# A nanobody against a MoaD family protein

The site on this MoaD family protein from Syntrophomonadaceae posed a mixed chemical problem. Its strands offered greasy and aromatic side chains, while the neighbouring loops presented charges and exposed backbone. A binder had to cover the first kind of surface without leaving polar groups on the second unpartnered.

Target sequence: MKVLFFATLRKVTGCTETEVHGPADLEGVLRELGARYGSAFKEKVFPDGQLSRDVMVMINGHAVEHLGGSKAVVNEDDTIAIFPRLAGG

Starting nanobody: QVQLQESGGGSVQPGGSLTLSCAASGYTFRRLAMGWFRQAPGKENEGVAAIYLEVDLATYADSVKGRFTISRDNAKDTVYLRMNSLKPEDTAIYYCASLTWDTATKSYPEYWGQGTQVTVSS

Nothing was assayed: all structures and effects on binding were computed by a model. Numbering runs sequentially along each chain, without an antibody scheme. Every replacement was made in the binder, and the starting nanobody served as the first lead.

## Arginine 30 to serine, proline 109 to tyrosine

For this variant, predicted binding was lower. In CDR1, Arg30 had lain against target Gly61 and His62, hydrogen bonding to both, whereas the short serine made no lasting contact. Position 109 in CDR3 engaged the target in neither form. Binder Lys106 also lost its bond to the backbone of target Asp77. The cost could not be assigned to either replacement alone.

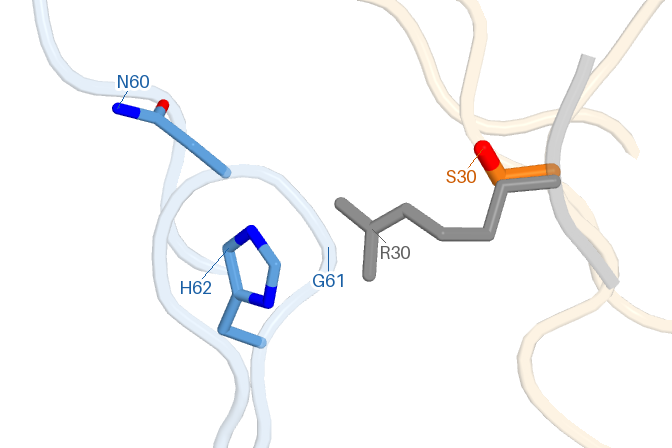
Arginine 30 to serine near target Asn60, Gly61 and His62, with the old side chain gray, the new one orange and target residues blue. Only one of the repeated predictions is pictured each time, with dashes for its possible hydrogen bonds; only those that persist from model to model count as bonds in the text.

## Arginine 30 to valine, tyrosine 108 to aspartate

With these replacements, the modelled hold on the target loosened sharply, and the binder could not be placed reliably. Tyr108 in CDR3 had covered target Leu4, Met58, Gly61, Thr79 and Ala81 while hydrogen bonding to the backbone of Asn60, Gly61 and Thr79. A small, charged aspartate probably suited that largely nonpolar patch poorly, although valine also removed the polar group of Arg30.

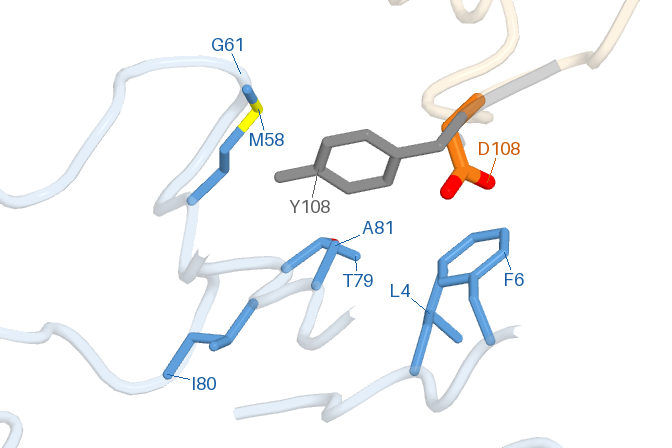
Tyrosine 108 to aspartate, laid onto the earlier pose, near target Leu4, Met58, Gly61, Thr79 and Ala81.

## Tryptophan 101 to threonine, lysine 106 to proline

According to the prediction, this variant bound far worse than the current lead. Trp101 had rested on target Asn60, Gly61 and Thr79. Lys106 had formed a salt bridge with target Asp77 and bonded through its own backbone to Thr79. No dependable pose emerged, but threonine offers much less surface, and proline has neither a charge nor a backbone NH, so either could have undermined CDR3.

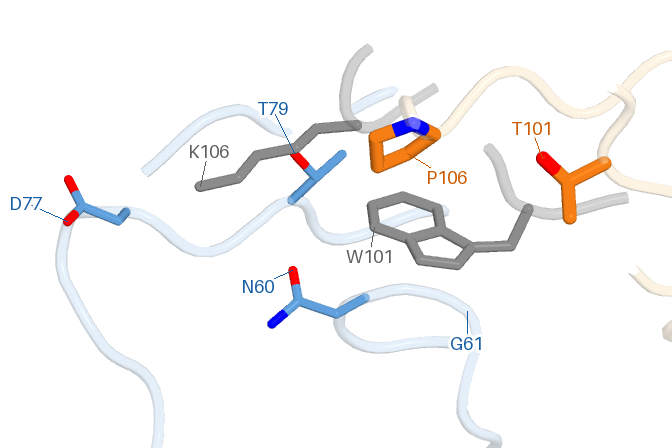
Tryptophan 101 to threonine and lysine 106 to proline, with target Asn60, Gly61, Asp77 and Thr79.

## Arginine 30 to serine, alanine 58 to isoleucine

What this variant did to predicted binding was essentially nothing. Ser30 again gave up the contacts with target Gly61 and His62, and position 58 in CDR2 stayed out of the interface. Elsewhere, binder Gly47, Leu99 and Glu110 picked up target Ala87, Phe6 and Arg10, respectively. Either these gains compensated or Arg30 mattered less than its contacts suggested. The starting design remained the lead.

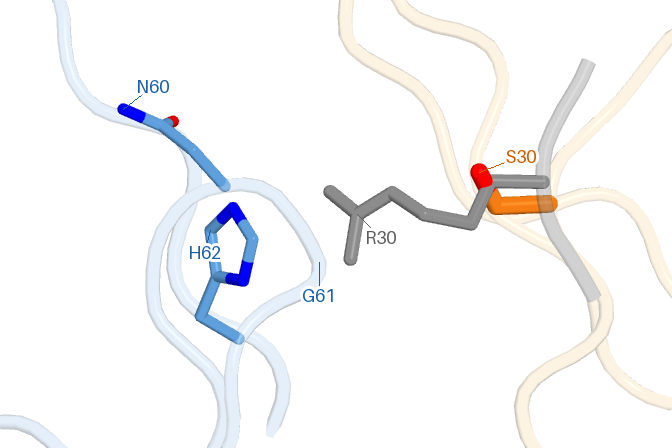
Arginine 30 to serine, with target Asn60, Gly61 and His62.

## Leucine 99 to methionine, threonine 105 to arginine

Predicted affinity improved over the current lead, and both CDR3 replacements were carried forward. Leu99 had touched target Phe83, while Met99 reached Phe6 as well. A flexible, sulfur-containing chain plausibly fitted these rings well, though leucine had also reached Phe6 in the previous variant. Neither residue at 105 made lasting contact, but an indirect contribution from arginine could not be excluded.

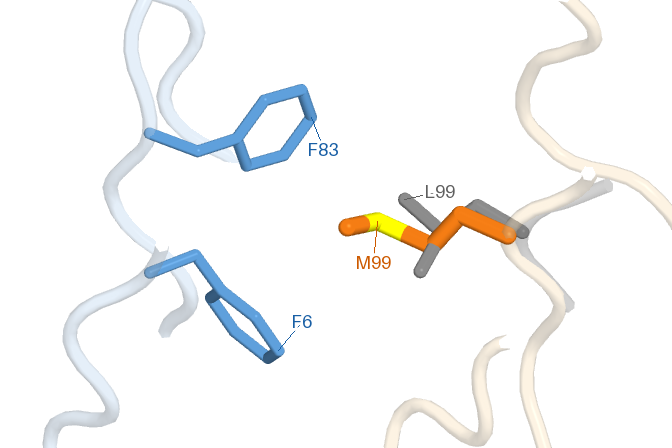
Leucine 99 to methionine, with target Phe6 and Phe83.

## Glutamate 54 to tyrosine, methionine 99 to leucine

For this pair, computed binding was much lower. Glu54 in CDR2 had hydrogen bonded to target His62 and the backbone of Ala63. Tyrosine kept the His62 bond and leaned on Ala63 and His66, but lost the backbone bond, for which a carboxylate was probably better suited. Leu99 still touched both target phenylalanines, while binder Arg30 loosened from target Asn60 and Gly61.

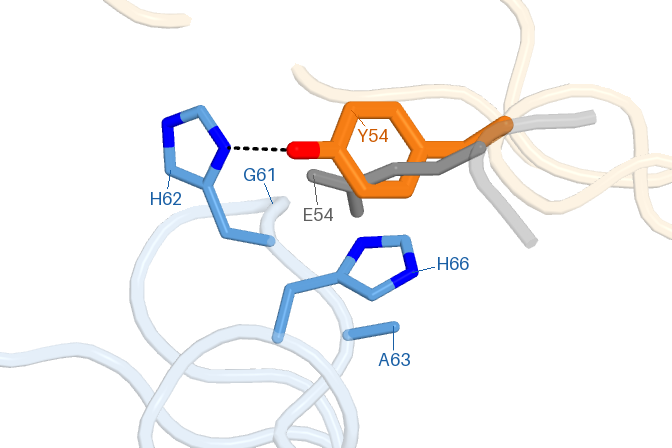
Glutamate 54 to tyrosine, with target Gly61, His62, Ala63 and His66.

## Methionine 99 to isoleucine, tyrosine 108 to leucine

With these changes, the predicted hold weakened greatly and the binder's position became uncertain. In the current lead, Tyr108 also touched target Phe6 and bonded to the backbone of Met58. Leucine kept the greasiness but lacked the flat ring and hydroxyl. The branched Ile99 may also have fitted target Phe6 and Phe83 less well.

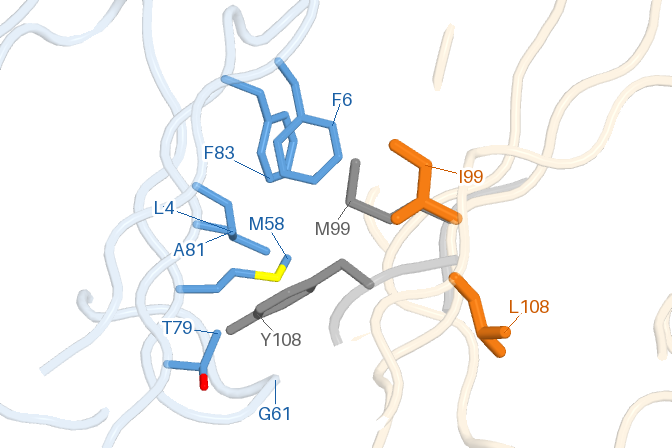
Tyrosine 108 to leucine and methionine 99 to isoleucine, laid onto the earlier pose, near target Phe6, Met58, Gly61 and Phe83.

## Methionine 99 to leucine, tryptophan 101 to tyrosine

The model had this variant binding worse than the current lead. Leu99 retained target Phe6 and Phe83. Tyr101 still covered target Asn60 and Gly61 but no longer reached Thr79, suggesting that the larger indole spanned this loop better. Binder Arg30 also lost its bond to target Asn60, and the reversion at 99 may have shared the cost.

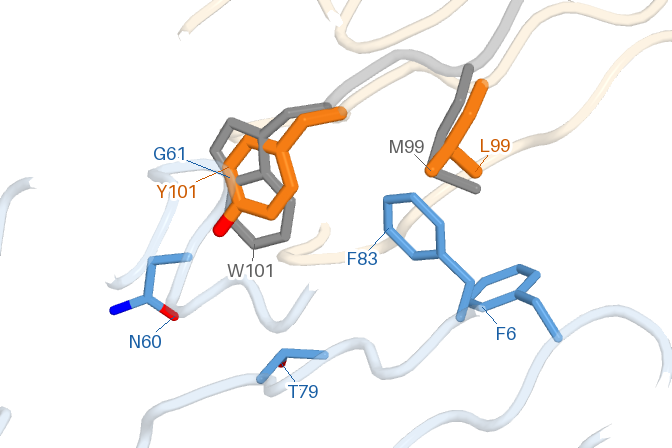
Tryptophan 101 to tyrosine and methionine 99 to leucine, with target Phe6, Asn60, Gly61, Thr79 and Phe83.

## Leucine 32 to threonine, alanine 50 to isoleucine

The effect on predicted binding was a large reduction. Leu32 in CDR1 had sat against target Met58 and Gly61, which the smaller, polar threonine failed to hold. Ala50 in CDR2 had only grazed target Arg85 and Leu86, whereas isoleucine pressed on Leu86. The binder shifted, and its Arg31 displaced Arg30 at target Gly61. Lost nonpolar contact, added bulk or both could have caused the move.

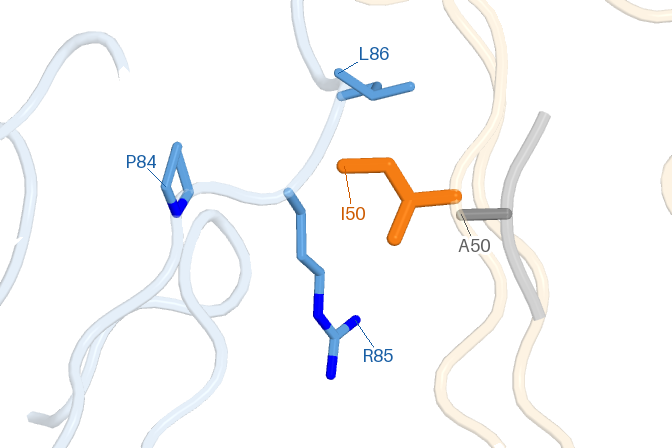
Alanine 50 to isoleucine, with target Pro84, Arg85 and Leu86.

## Arginine 30 to serine, glutamate 110 to lysine

Modelled affinity fell far below that of the current lead. Ser30 lost the backbone bonds to target Asn60 and Gly61, and Lys110 in CDR3 left target Phe6, which glutamate had touched. Binder Lys106 also lost its salt bridge to target Asp77. Since Ser30 had been tolerated once, lysine was the likelier cause, perhaps through repulsion by target Arg10, an occasional partner of Glu110.

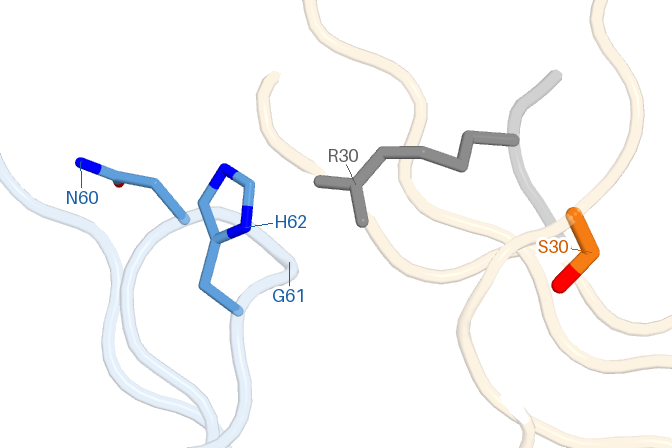
Arginine 30 to serine, beside target Asn60, Gly61 and His62.

## Leucine 57 to aspartate, lysine 106 to tyrosine

Here, predicted binding was far lower, with no trustworthy pose. Leu57 in CDR2 had lain along target Arg85. Aspartate might in principle pair with that arginine, but it offers little nonpolar surface. Tyrosine at 106 could not reproduce the salt bridge to target Asp77, a lack it shared with the earlier proline.

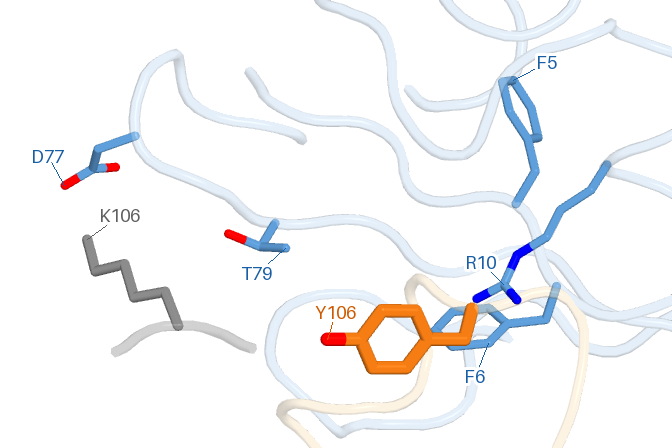
Lysine 106 to tyrosine, laid onto the earlier pose, with target residues including Asp77 and Thr79.

## Glutamate 54 to isoleucine, methionine 99 to threonine

With this pair, the computed hold slackened severely, and the model settled on no clear arrangement. An isoleucine side chain could not replace the hydrogen bonds from Glu54 to target His62 and Ala63. Threonine was shorter and more polar than the methionine that had met target Phe6 and Phe83. Both were plausible mismatches.

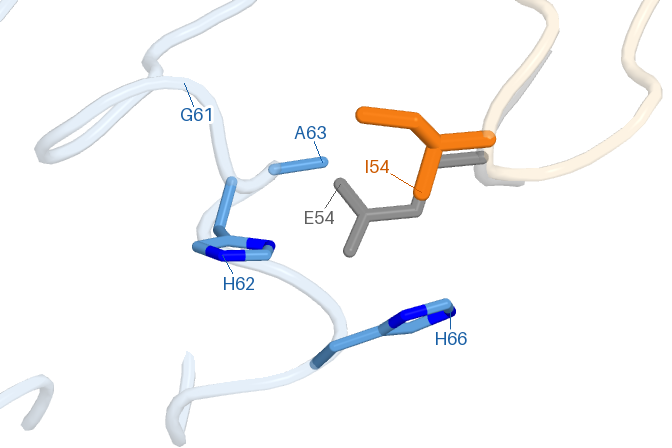
Glutamate 54 to isoleucine, laid onto the earlier pose, with target Gly61, His62, Ala63 and His66.

## Leucine 32 to methionine, tyrosine 108 to phenylalanine

By the prediction, this variant bound far worse than the current lead, and its placement was unreliable. Phenylalanine kept the ring of Tyr108 and lacked only the hydroxyl, hinting that hydrogen bonding to the target backbone around Gly61 mattered. However, the longer Met32 could also have crowded target Met58 and Gly61, which both positions had touched.

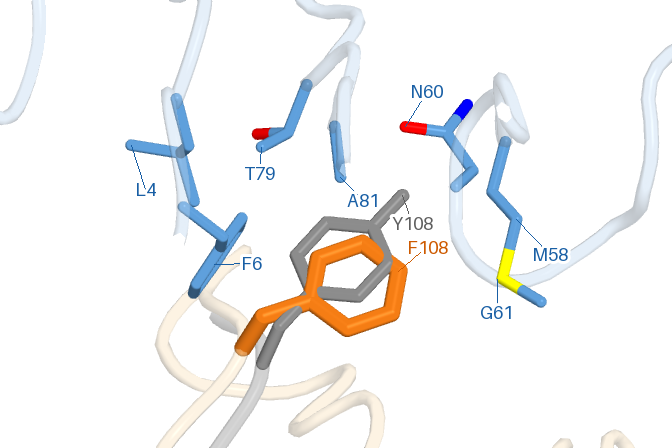
Tyrosine 108 to phenylalanine, near target Leu4, Met58, Asn60, Gly61 and Thr79.

## Tyrosine 52 to valine, tyrosine 108 to alanine

These replacements greatly reduced predicted binding. Tyr52 in CDR2 had covered target Met56, Phe83 and Arg85 and bonded to the Arg85 backbone, while valine kept only Met56. Ala108 merely brushed target Leu4 and Phe6, and the tyrosine's hydrogen bonds were gone. Both changes stripped away contact, and a new salt bridge from binder Glu110 to target Arg10 evidently did not compensate.

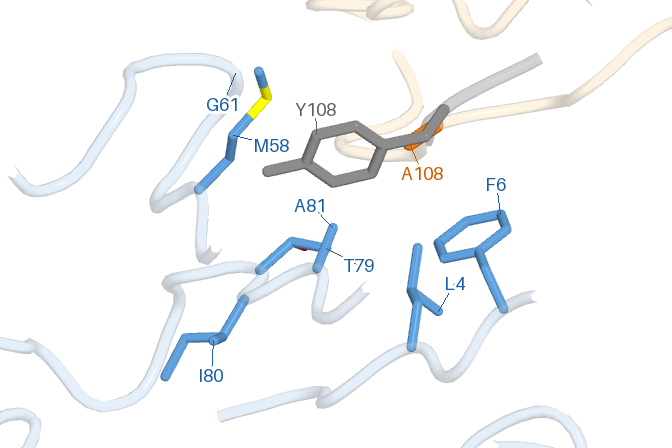
Tyrosine 108 to alanine, near target Leu4, Phe6, Met58, Gly61 and Thr79.

## Leucine 32 to isoleucine, glutamate 110 to isoleucine

Predicted affinity rose above that of the current lead, and both replacements were kept. Ile32 touched target Met58 and Gly61 as leucine had. Ile110 stayed on target Phe6, where a hydrocarbon was probably a better neighbour than a carboxylate. In addition, binder Thr59 reached target Leu86, and binder Trp101 gained a bond to the backbone of target Asn60.

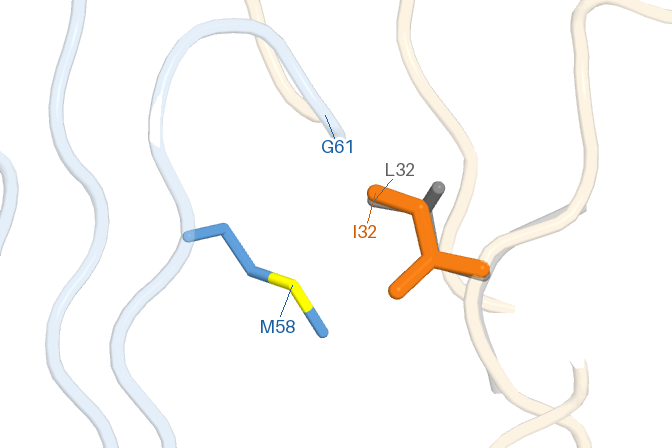
Leucine 32 to isoleucine, with target Met58 and Gly61.

## Isoleucine 32 to leucine, leucine 53 to phenylalanine

For this variant, modelled binding held steady, and the lead was unchanged. Leu32 met the same target residues, Met58 and Gly61, and position 53 in CDR2 stayed clear of the target, though binder Trp101 lost its bond to target Asn60. The tolerance of leucine suggested that Ile110 had supplied more of the preceding gain, unless Phe53 masked a loss.

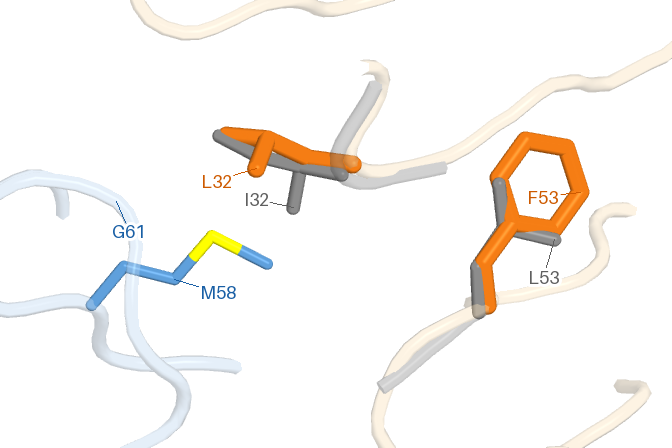
Isoleucine 32 to leucine and leucine 53 to phenylalanine, with target Met58 and Gly61.

## Isoleucine 32 to leucine, threonine 100 to valine

With these replacements, the predicted hold loosened. Leu32 again kept its contacts, and neither residue at 100 engaged the target. Binder Thr59 lost target Leu86, but binder Arg30, Glu54 and Tyr108 gained interactions, so the contacts did not explain the decline. Because Leu32 had just been tolerated, an effect of Val100 on the shape of CDR3 seemed possible.

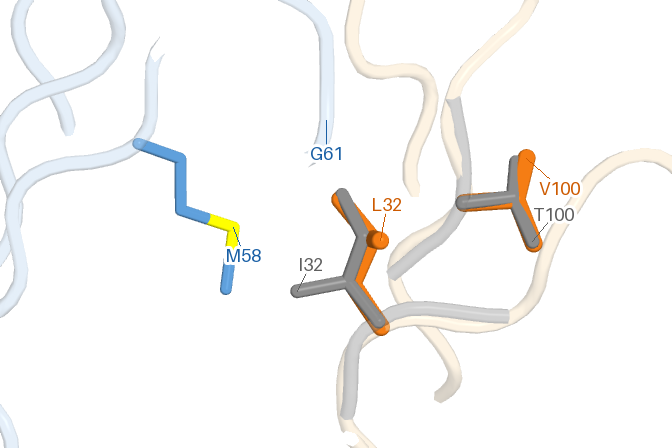
Isoleucine 32 to leucine and threonine 100 to valine, with target Met58 and Gly61.

## The resulting design and the target's preferences

The best design carried leucine 32 to isoleucine, leucine 99 to methionine, threonine 105 to arginine and glutamate 110 to isoleucine. It was predicted to bind far better than the starting nanobody, with moderate confidence in its interface.

Final sequence: QVQLQESGGGSVQPGGSLTLSCAASGYTFRRIAMGWFRQAPGKENEGVAAIYLEVDLATYADSVKGRFTISRDNAKDTVYLRMNSLKPEDTAIYYCASMTWDTARKSYPIYWGQGTQVTVSS

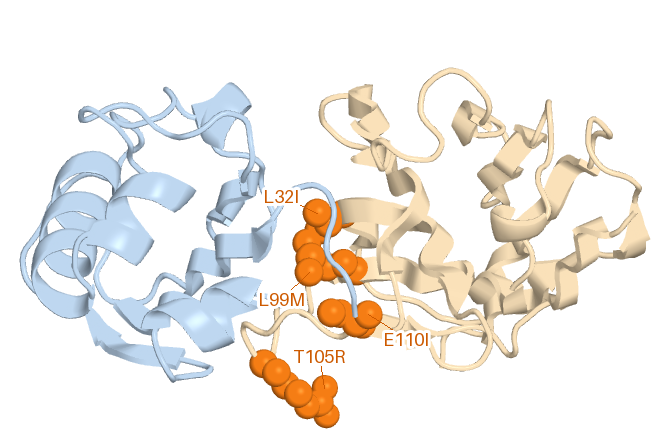
The final complex, with the target pale blue, the binder pale orange and side chains that differ from the start as orange spheres.

Because replacements came in pairs, each preference was an inference. The predictions favored tyrosine at binder position 108, covering the target's strands and bonding to the backbone around Gly61. They favored nonpolar side chains on the neighbouring surface: methionine at 99 against target Phe6 and Phe83, isoleucine at 110 against Phe6, and isoleucine or leucine at 32 against Met58.

Around that centre, they favored keeping Trp101 over target Asn60 and Thr79, Lys106 paired with target Asp77, Glu54 bonded to target His62 and Ala63, and Tyr52 and Leu57 along target Arg85. Binder Arg30 appeared more negotiable. The changes to avoid, by these predictions, were removing the ring or hydroxyl at 108, shrinking the aromatics at 52 and 101, neutralizing 54 or 106, placing short polar residues at 32 or 99, and putting a positive charge at 110.